A minibinder on a YbjN domain: which side chains suit its strands and loops

The target is a YbjN domain-containing protein from Butyricicoccus, and the binder is a 94-residue helical minibinder.

Target sequence: MNQSAEAFIERLQRHDIKYMENPQPDGSHYVAVELAGNDGSLYNVVMVFGADGTEFRIRIFQLGKVPKDRVRPMLRTLNEINEAYAWLRFYIDSDSEVAAAMDAVITPGTAARVCWEMLRRAFSVLDEVQAKIDGVLK

Starting binder sequence: DFIKEEKELIEKLKKKLQEIEFEVENGNDDGIDELFEEVAKIIYVLKKIYKKLRKALEENNDEDIEELAEELQEVLLFASNIFVKLKFKRKGGQ

This is the structural model for those sequences.
Amino acid sequence: MNQSAEAFIERLQRHDIKYMENPQPDGSHYVAVELAGNDGSLYNVVMVFGADGTEFRIRIFQLGKVPKDRVRPMLRTLNEINEAYAWLRFYIDSDSEVAAAMDAVITPGTAARVCWEMLRRAFSVLDEVQAKIDGVLK
Amino acid sequence: DFIKEEKELIEKLKKKLQEIEFEVENGNDDGIDELFEEVAKIIYVLKKIYKKLRKALEENNDEDIEELAEELQEVLLFASNIFVKLKFKRKGGQ
């Protein structure tokens, strides 16, 4: 039982957020949510709770597939986004897809508050920048 | 018609996810990258369908369309959780 993950899940339940969880044998714990942005984009947000209870990671995948001829303009756009916005870092991953990440140090006592706030801020940034990412892929 | 396409893609997605999970559990690396790519493509198509459902709801508030959009979001949550778990396993948990 990952106590930080359990505390955060109780927060999701209070807000009626649907989620999936996946405890790992090493004691780490994954929590996934699907959030809908204002433009109808769906974000696959995975939250990873480290086995020792001190690490929290947000990972968001599949924000857009980047063909080779769009890599340079996408890197330019993502650099501008990373300069302009806090919280999430955006990158092109090894599957040639735009992804985003965010990390924090937590304890079981801070997890519910910190992880909820990080999720809210991650969603806010996604909702503001997805159209710029989509625009590069046209 | 549109509903039929969505349901067919959802069933295809579920079958492909089961196939990937079976191959990964049996240690079979042959063709697994192609299976991951197929699943990713289906997910992108279903996300585009979701956007169309949301746009339709803005123009005409239809309870049947709203229920369909909610069902799609739930299926995508389930599929994405499995897909990302398998993707993490292949990439060492990054």

The site on the target is mostly a face of strands, with loops at its edges. Greasy side chains such as the target's Met20, Ala32, Val33, Val46 and Phe61 sit among polar ones such as Asn22 and Asn44. Around them lie charged residues: Lys18 and Lys65, which are positive, and Glu34, Asp93, Asp95 and Glu97, which are negative. The binder lays its helices 2 and 3 across this face. All structures and outcomes here are computed, not measured: each effect reported is a structure prediction model's judgment of the interface. Each trial alters the baseline, the best design so far, and a change is kept only if the prediction improves.

What happens when the starting design takes Y50D on helix 2 and F88L on helix 3 together? It is predicted to bind worse, so the baseline stays. The binder's Tyr50 packs on the target's Ala36, Gly40 and Leu42, while Asp50 keeps only Leu42. Phe88 packs on Tyr30, Val48, Arg59 and Phe61, while Leu88 keeps only Tyr30. Both changes give up packing surface, which probably matters, but the pair can't show which costs more.

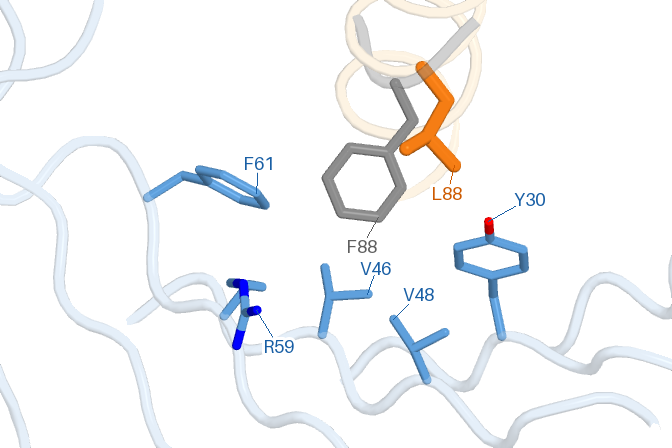
Close-up of F88L, with the old side chain in gray, the new one in orange and the target's Tyr30, Val46, Val48, Arg59 and Phe61 in blue. Here and below, any dashes link polar atoms that lie close in one sampled model; only those that persist from model to model count as bonds in the text.

Next comes F83Y, on helix 3. What does one added hydroxyl do? The change is predicted to boost binding, and Tyr83 joins the baseline. Phe83 packs on the target's Gln62; Tyr83 still does, and also packs on Phe61 and hydrogen-bonds to Glu97. A likely reason is that tyrosine keeps the aromatic ring while offering a polar group to an acidic neighbor.

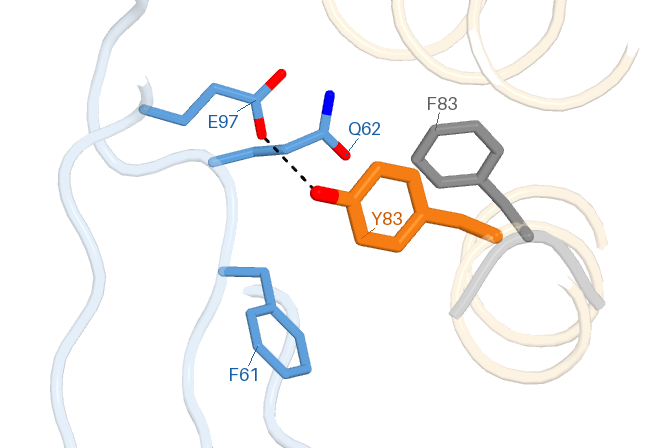
Close-up of F83Y, with the target's Phe61, Gln62 and Glu97.

On helix 2, how does the new baseline respond to I43S? It is predicted to bind better, and Ser43 is carried forward. Ile43 packs on the target's Gln62, whereas Ser43 hydrogen-bonds to it. A small polar side chain plausibly suits a polar partner better than a greasy one does. Elsewhere, the binder's Lys47 gains a hydrogen bond to Asn44 but loses its packing on Leu42.

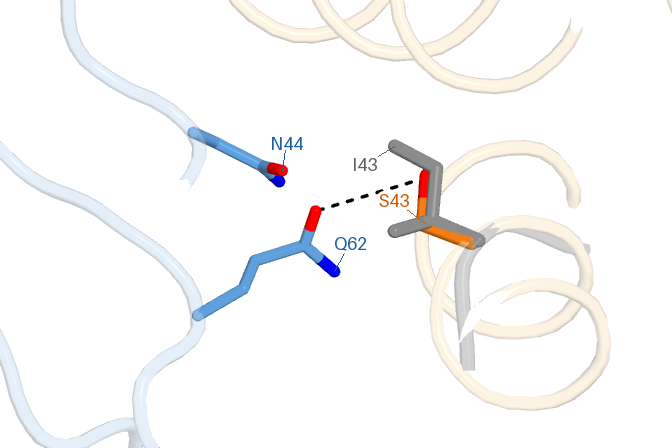
Close-up of I43S, with the target's Asn44 and Gln62.

Now take Y44L on helix 2 with F88I on helix 3. Where does that leave the design? It is predicted to bind far worse, and both changes are dropped. Tyr44 packs on the target's Gln62, Gly64, Lys65 and Glu97, and hydrogen-bonds to Glu97 and to the backbone of Lys65. Leu44 has no lasting contact with the target. Ile88 keeps Tyr30 but loses Val48. Leucine can't replace tyrosine's hydrogen bonds, which may explain part of the drop, though the two changes aren't separated.

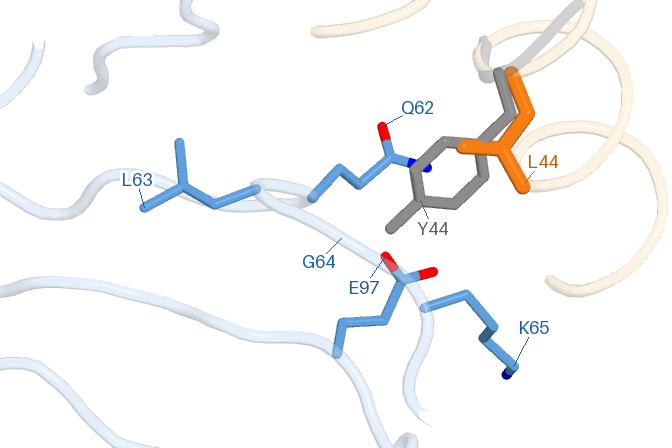
Close-up of Y44L, with the target's Gln62, Leu63, Gly64, Lys65 and Glu97.

Does N81H, in the middle of helix 3, matter? Hardly: the design is predicted to bind about as well as before, and the baseline is unchanged. Asn81 packs on the target's Met20 and hydrogen-bonds to Asn22; His81 keeps only the packing. That one hydrogen bond seems to carry little weight.

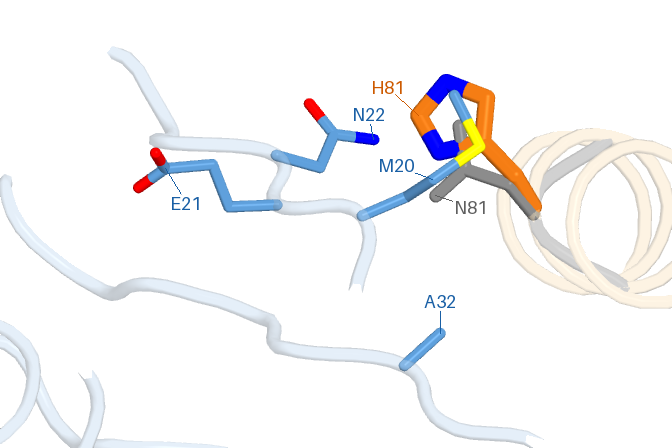
Close-up of N81H, with the target's Met20, Glu21, Asn22 and Ala32.

What about A40S, on helix 2? Predicted binding is again about the same, and Ala40 stays. The backbone at Ala40 hydrogen-bonds to the target's Gln62, and in the variant the side chain of Ser40 bonds to that same residue. One polar contact replaces another, which fits the flat result.

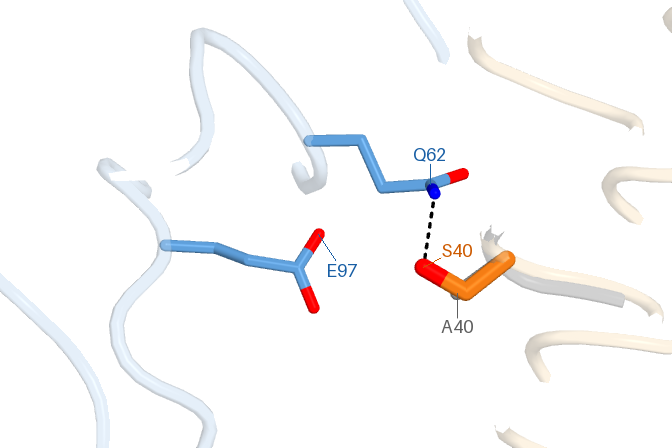
Close-up of A40S, with the target's Gln62 and Glu97.

Two changes on helix 3 come next, L72A and S80F. What do they do together? The pair is predicted to boost binding, and both enter the baseline. Leu72 only grazes the target's Leu42, and Ala72 has no lasting contact. Ser80 hydrogen-bonds to Glu34 and packs on Asn44; Phe80 gives up that bond but packs on Ala32, Asn44, Val45, Val46 and Phe61. A large aromatic ring among greasy residues is a plausible source of the gain, but neither change is tried alone, so the credit stays shared.

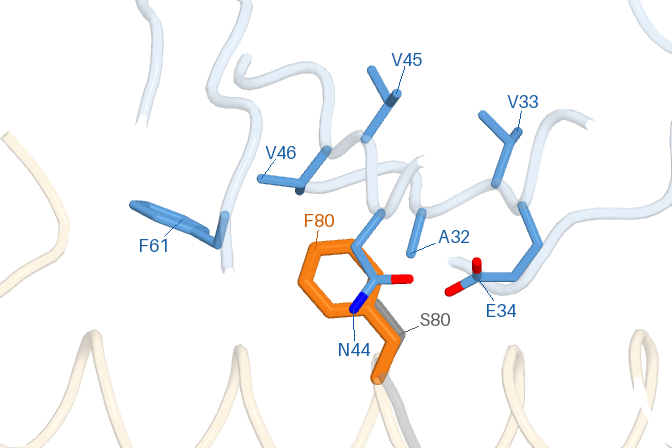
Close-up of S80F, with the target's Ala32, Val33, Glu34, Asn44, Val45, Val46 and Phe61.

Does K47Q on helix 2 alter this baseline? Not noticeably: predicted binding holds level, and Lys47 stays. Lys47 hydrogen-bonds to the backbone of the target's Leu42 and Gln62, while Gln47 makes only faint contact with Leu42, Asn44 and Gln62. The binder's Ser43 gains a hydrogen bond to Asn44, which may offset some of the loss.

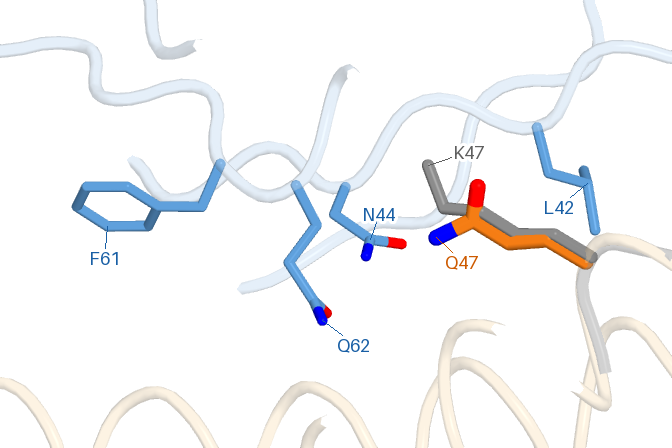
Close-up of K47Q, with the target's Leu42, Asn44, Phe61 and Gln62.

What if L76A and N81H are made together on helix 3? The design is predicted to bind about equally well, and neither change is kept. Leu76 packs on the target's Glu34 and Leu42, and Ala76 retains only Glu34. His81 again keeps Met20 and loses the hydrogen bond to Asn22. Small gains nearby, such as the binder's Gln73 packing on Glu34, may compensate.

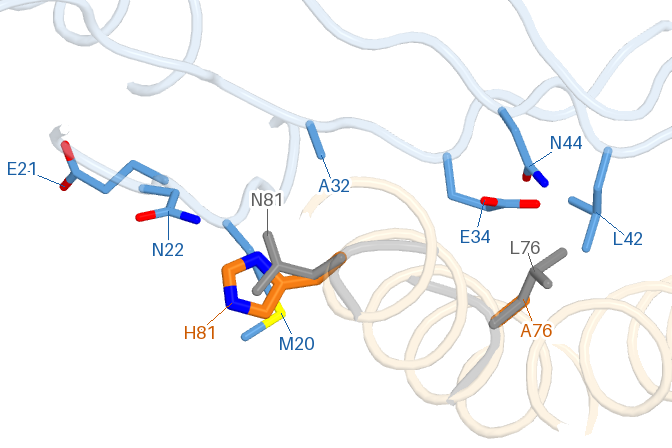
Close-up of N81H and L76A, with the target's Met20, Glu21, Asn22, Ala32, Glu34, Leu42 and Asn44.

Can K47Q be joined by R54I, also on helix 2? It can, with no clear effect on predicted binding, and the baseline stands. Gln47 behaves as it does alone. Arg54 and Ile54 both pack on the target's Gly40, a residue with no side chain to favor either charge or grease.

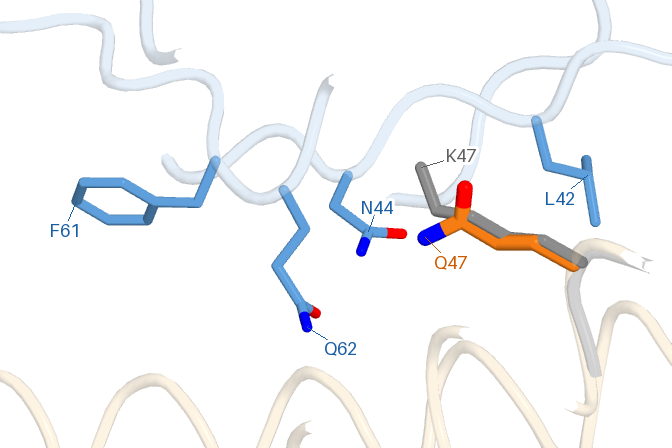
Close-up of K47Q, with the target's Leu42, Asn44, Phe61 and Gln62.

How does K85L on helix 3 fare? It is predicted to bind about as well as the baseline, which is retained. Lys85 packs on the target's Asn22; Leu85 does too, and adds Tyr30. Meanwhile the binder's Lys51 loses its packing on Gly40. The extra greasy contact brings no visible benefit, and the contacts don't say why.

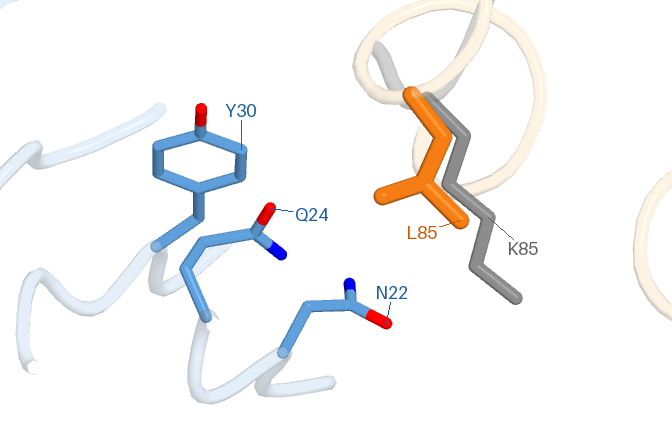
Close-up of K85L, with the target's Asn22, Gln24 and Tyr30.

And N81H with K85L? The two together leave predicted binding essentially unchanged, so neither is carried forward. Here His81 keeps both its packing on the target's Met20 and its hydrogen bond to Asn22, and Leu85 still packs on Asn22. With the contacts so alike, a level result is unsurprising.

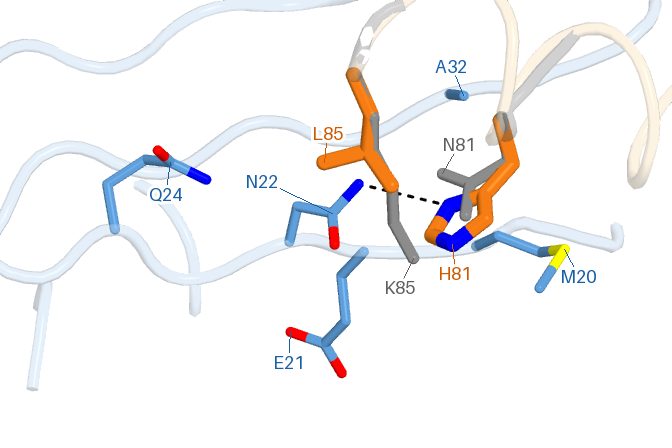
Close-up of N81H and K85L, with the target's Met20, Glu21, Asn22, Gln24 and Ala32.

Leu77 lies on helix 3, facing the strands. What does L77H do? It is predicted to diminish binding, and Leu77 remains. Leu77 packs on the target's Lys18, Tyr19, Met20, Ala32, Val33 and Glu34. His77 hydrogen-bonds to Glu34 but loses Lys18, Ala32 and Val33. A more polar ring is probably a poor substitute in a largely greasy pocket.

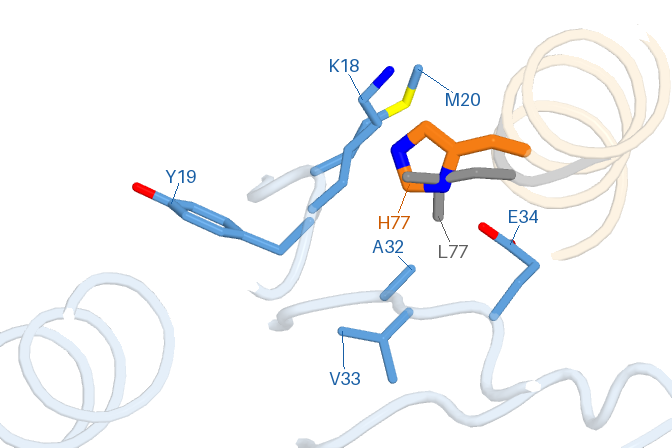
Close-up of L77H, with the target's Lys18, Tyr19, Met20, Ala32, Val33 and Glu34.

N81H was level before Phe80 arrived; is it different alone on the present baseline? It isn't. Predicted binding is about the same, and Asn81 stays. His81 once more packs on the target's Met20 without the hydrogen bond to Asn22, so this position still looks tolerant.

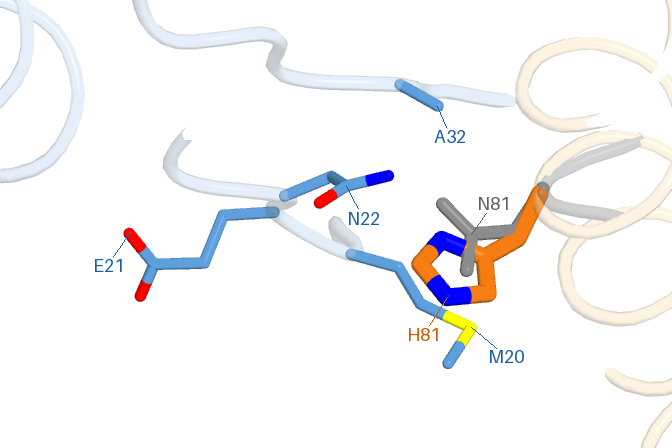
Close-up of N81H on the later baseline, with the target's Met20, Glu21, Asn22 and Ala32.

What does Y44R do on helix 2? The design is predicted to bind about as well, and Tyr44 is kept. Tyr44 packs on the target's Gln62, Gly64, Lys65 and Glu97 and hydrogen-bonds to the backbone of Lys65. Arg44 forms a salt bridge with Glu97 but brings its positive charge close to Lys65. Attraction and repulsion may roughly cancel.

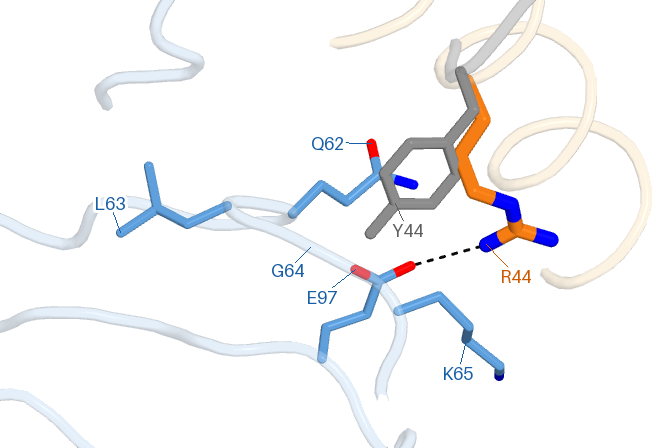
Close-up of Y44R, with the target's Gln62, Leu63, Gly64, Lys65 and Glu97.

Is F88M, near the end of helix 3, any different? Predicted binding barely moves, and Phe88 stays. Phe88 packs on the target's Tyr30, Val48 and Phe61, while Met88 keeps only Tyr30. Methionine is also large and greasy, which may help, but the contacts alone don't explain why the loss costs so little.

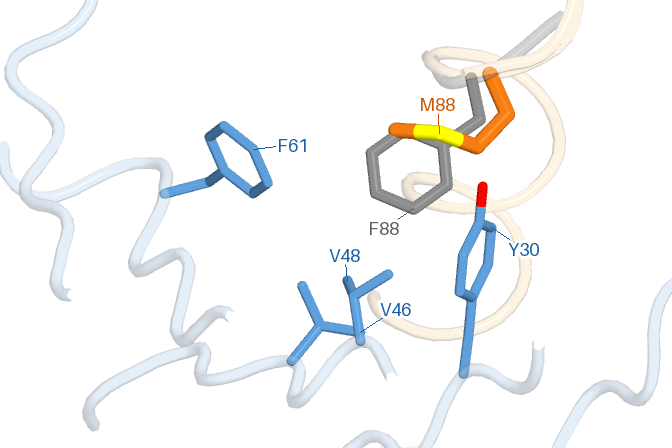
Close-up of F88M, with the target's Tyr30, Val46, Val48 and Phe61.

Back at position 77, what does L77W do? It is predicted to bind worse, and Leu77 stays. Trp77 still packs on the target's Lys18, Tyr19, Met20, Val33 and Glu34, losing only Ala32. Nearby, though, the binder's Ser43 and Lys47 lose their hydrogen bonds to Gln62, and Gln73 loses its bond to the backbone of Glu34. The larger side chain may be too bulky for this spot.

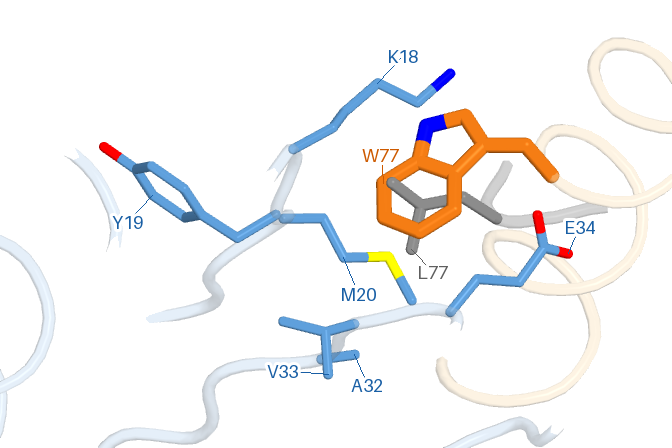
Close-up of L77W, with the target's Lys18, Tyr19, Met20, Ala32, Val33 and Glu34.

Does reversing a charge with R54E on helix 2 matter? Predicted binding is about the same, and Arg54 remains. Both side chains pack on the target's Gly40 and neither makes a salt bridge, so the charge appears to have little to act on.

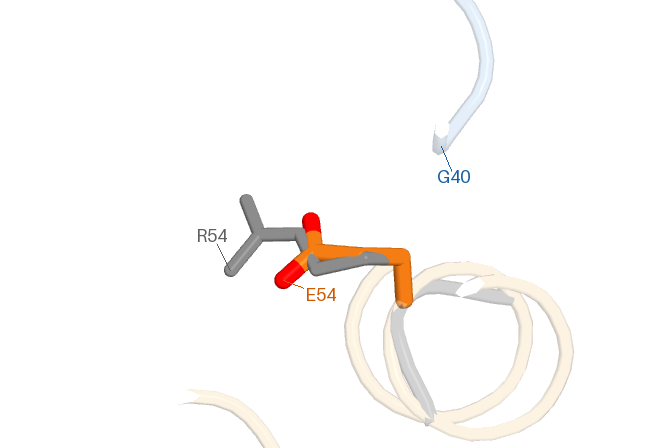
Close-up of R54E, with the target's Gly40.

Finally, what happens with Y44R on helix 2 and L76A on helix 3? The pair is predicted to bind about as well as the baseline, which stands. Arg44 again pairs with the target's Glu97 and crowds Lys65, while Ala76 keeps Glu34 but loses Leu42. The binder's Lys47 gains packing on Leu42, which may make up for part of that.

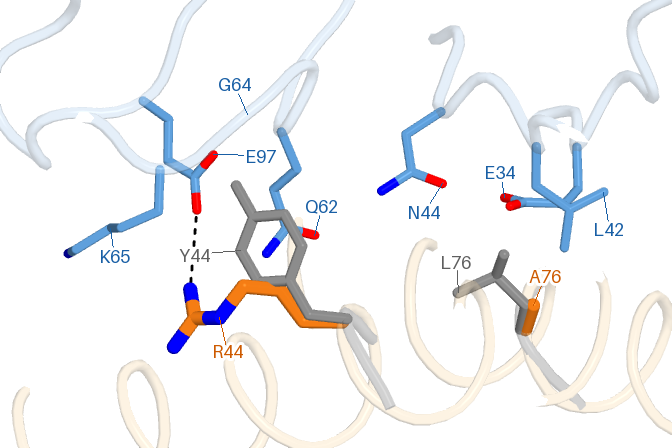
Close-up of Y44R and L76A, with the target's Glu34, Leu42, Asn44, Gln62, Gly64, Lys65 and Glu97.

The best design is therefore the starting one with F83Y, I43S and L72A/S80F, and it is predicted to bind far better than the start.

Final binder sequence: DFIKEEKELIEKLKKKLQEIEFEVENGNDDGIDELFEEVAKISYVLKKIYKKLRKALEENNDEDIEELAEEAQEVLLFAFNIYVKLKFKRKGGQ

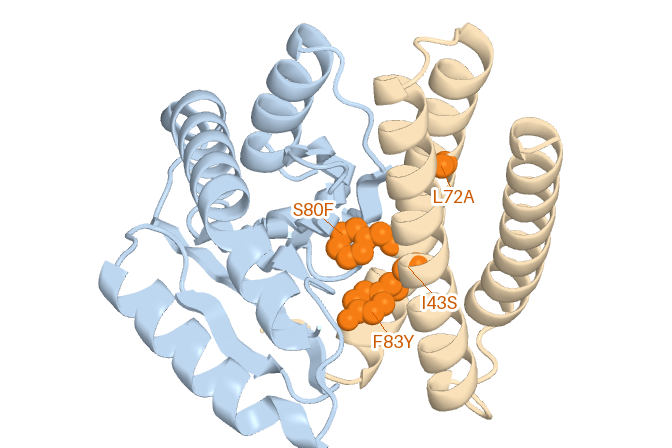
The whole final complex, with the target in pale blue, the binder in pale orange and the side chains that differ from the start as orange spheres.

What does this target want from a binder? The predictions favor a greasy, medium-sized side chain at position 77, over the target's Met20, Ala32 and Val33: leucine does better there than polar histidine or bulky tryptophan. At 83 they favor tyrosine over phenylalanine, with its ring on Phe61 and Gln62 and its hydroxyl near Glu97. At 43, beside Gln62, small polar serine does better than isoleucine. Phenylalanine at 80 looks well suited to the greasy patch around Val46 and Phe61, though it was tested only together with L72A.

Position 44 accepts tyrosine or arginine, both of which can engage the loop and Glu97. Leucine there is best avoided, with the caution that it was tried only alongside F88I. At 88, phenylalanine and methionine score alike; leucine and isoleucine appear only in pairs that do worse, so their own cost is unknown. The same doubt covers aspartate at 50.

Positions 40, 47, 54, 76, 81 and 85 tolerate the changes tried, so they offer freedom rather than clear gains. The binder's Glu74 pairs with the target's Lys18, and Lys87 and Arg90 pair with its acidic loop and strand residues. These charge matches make chemical sense and seem worth keeping, but no trial tests them.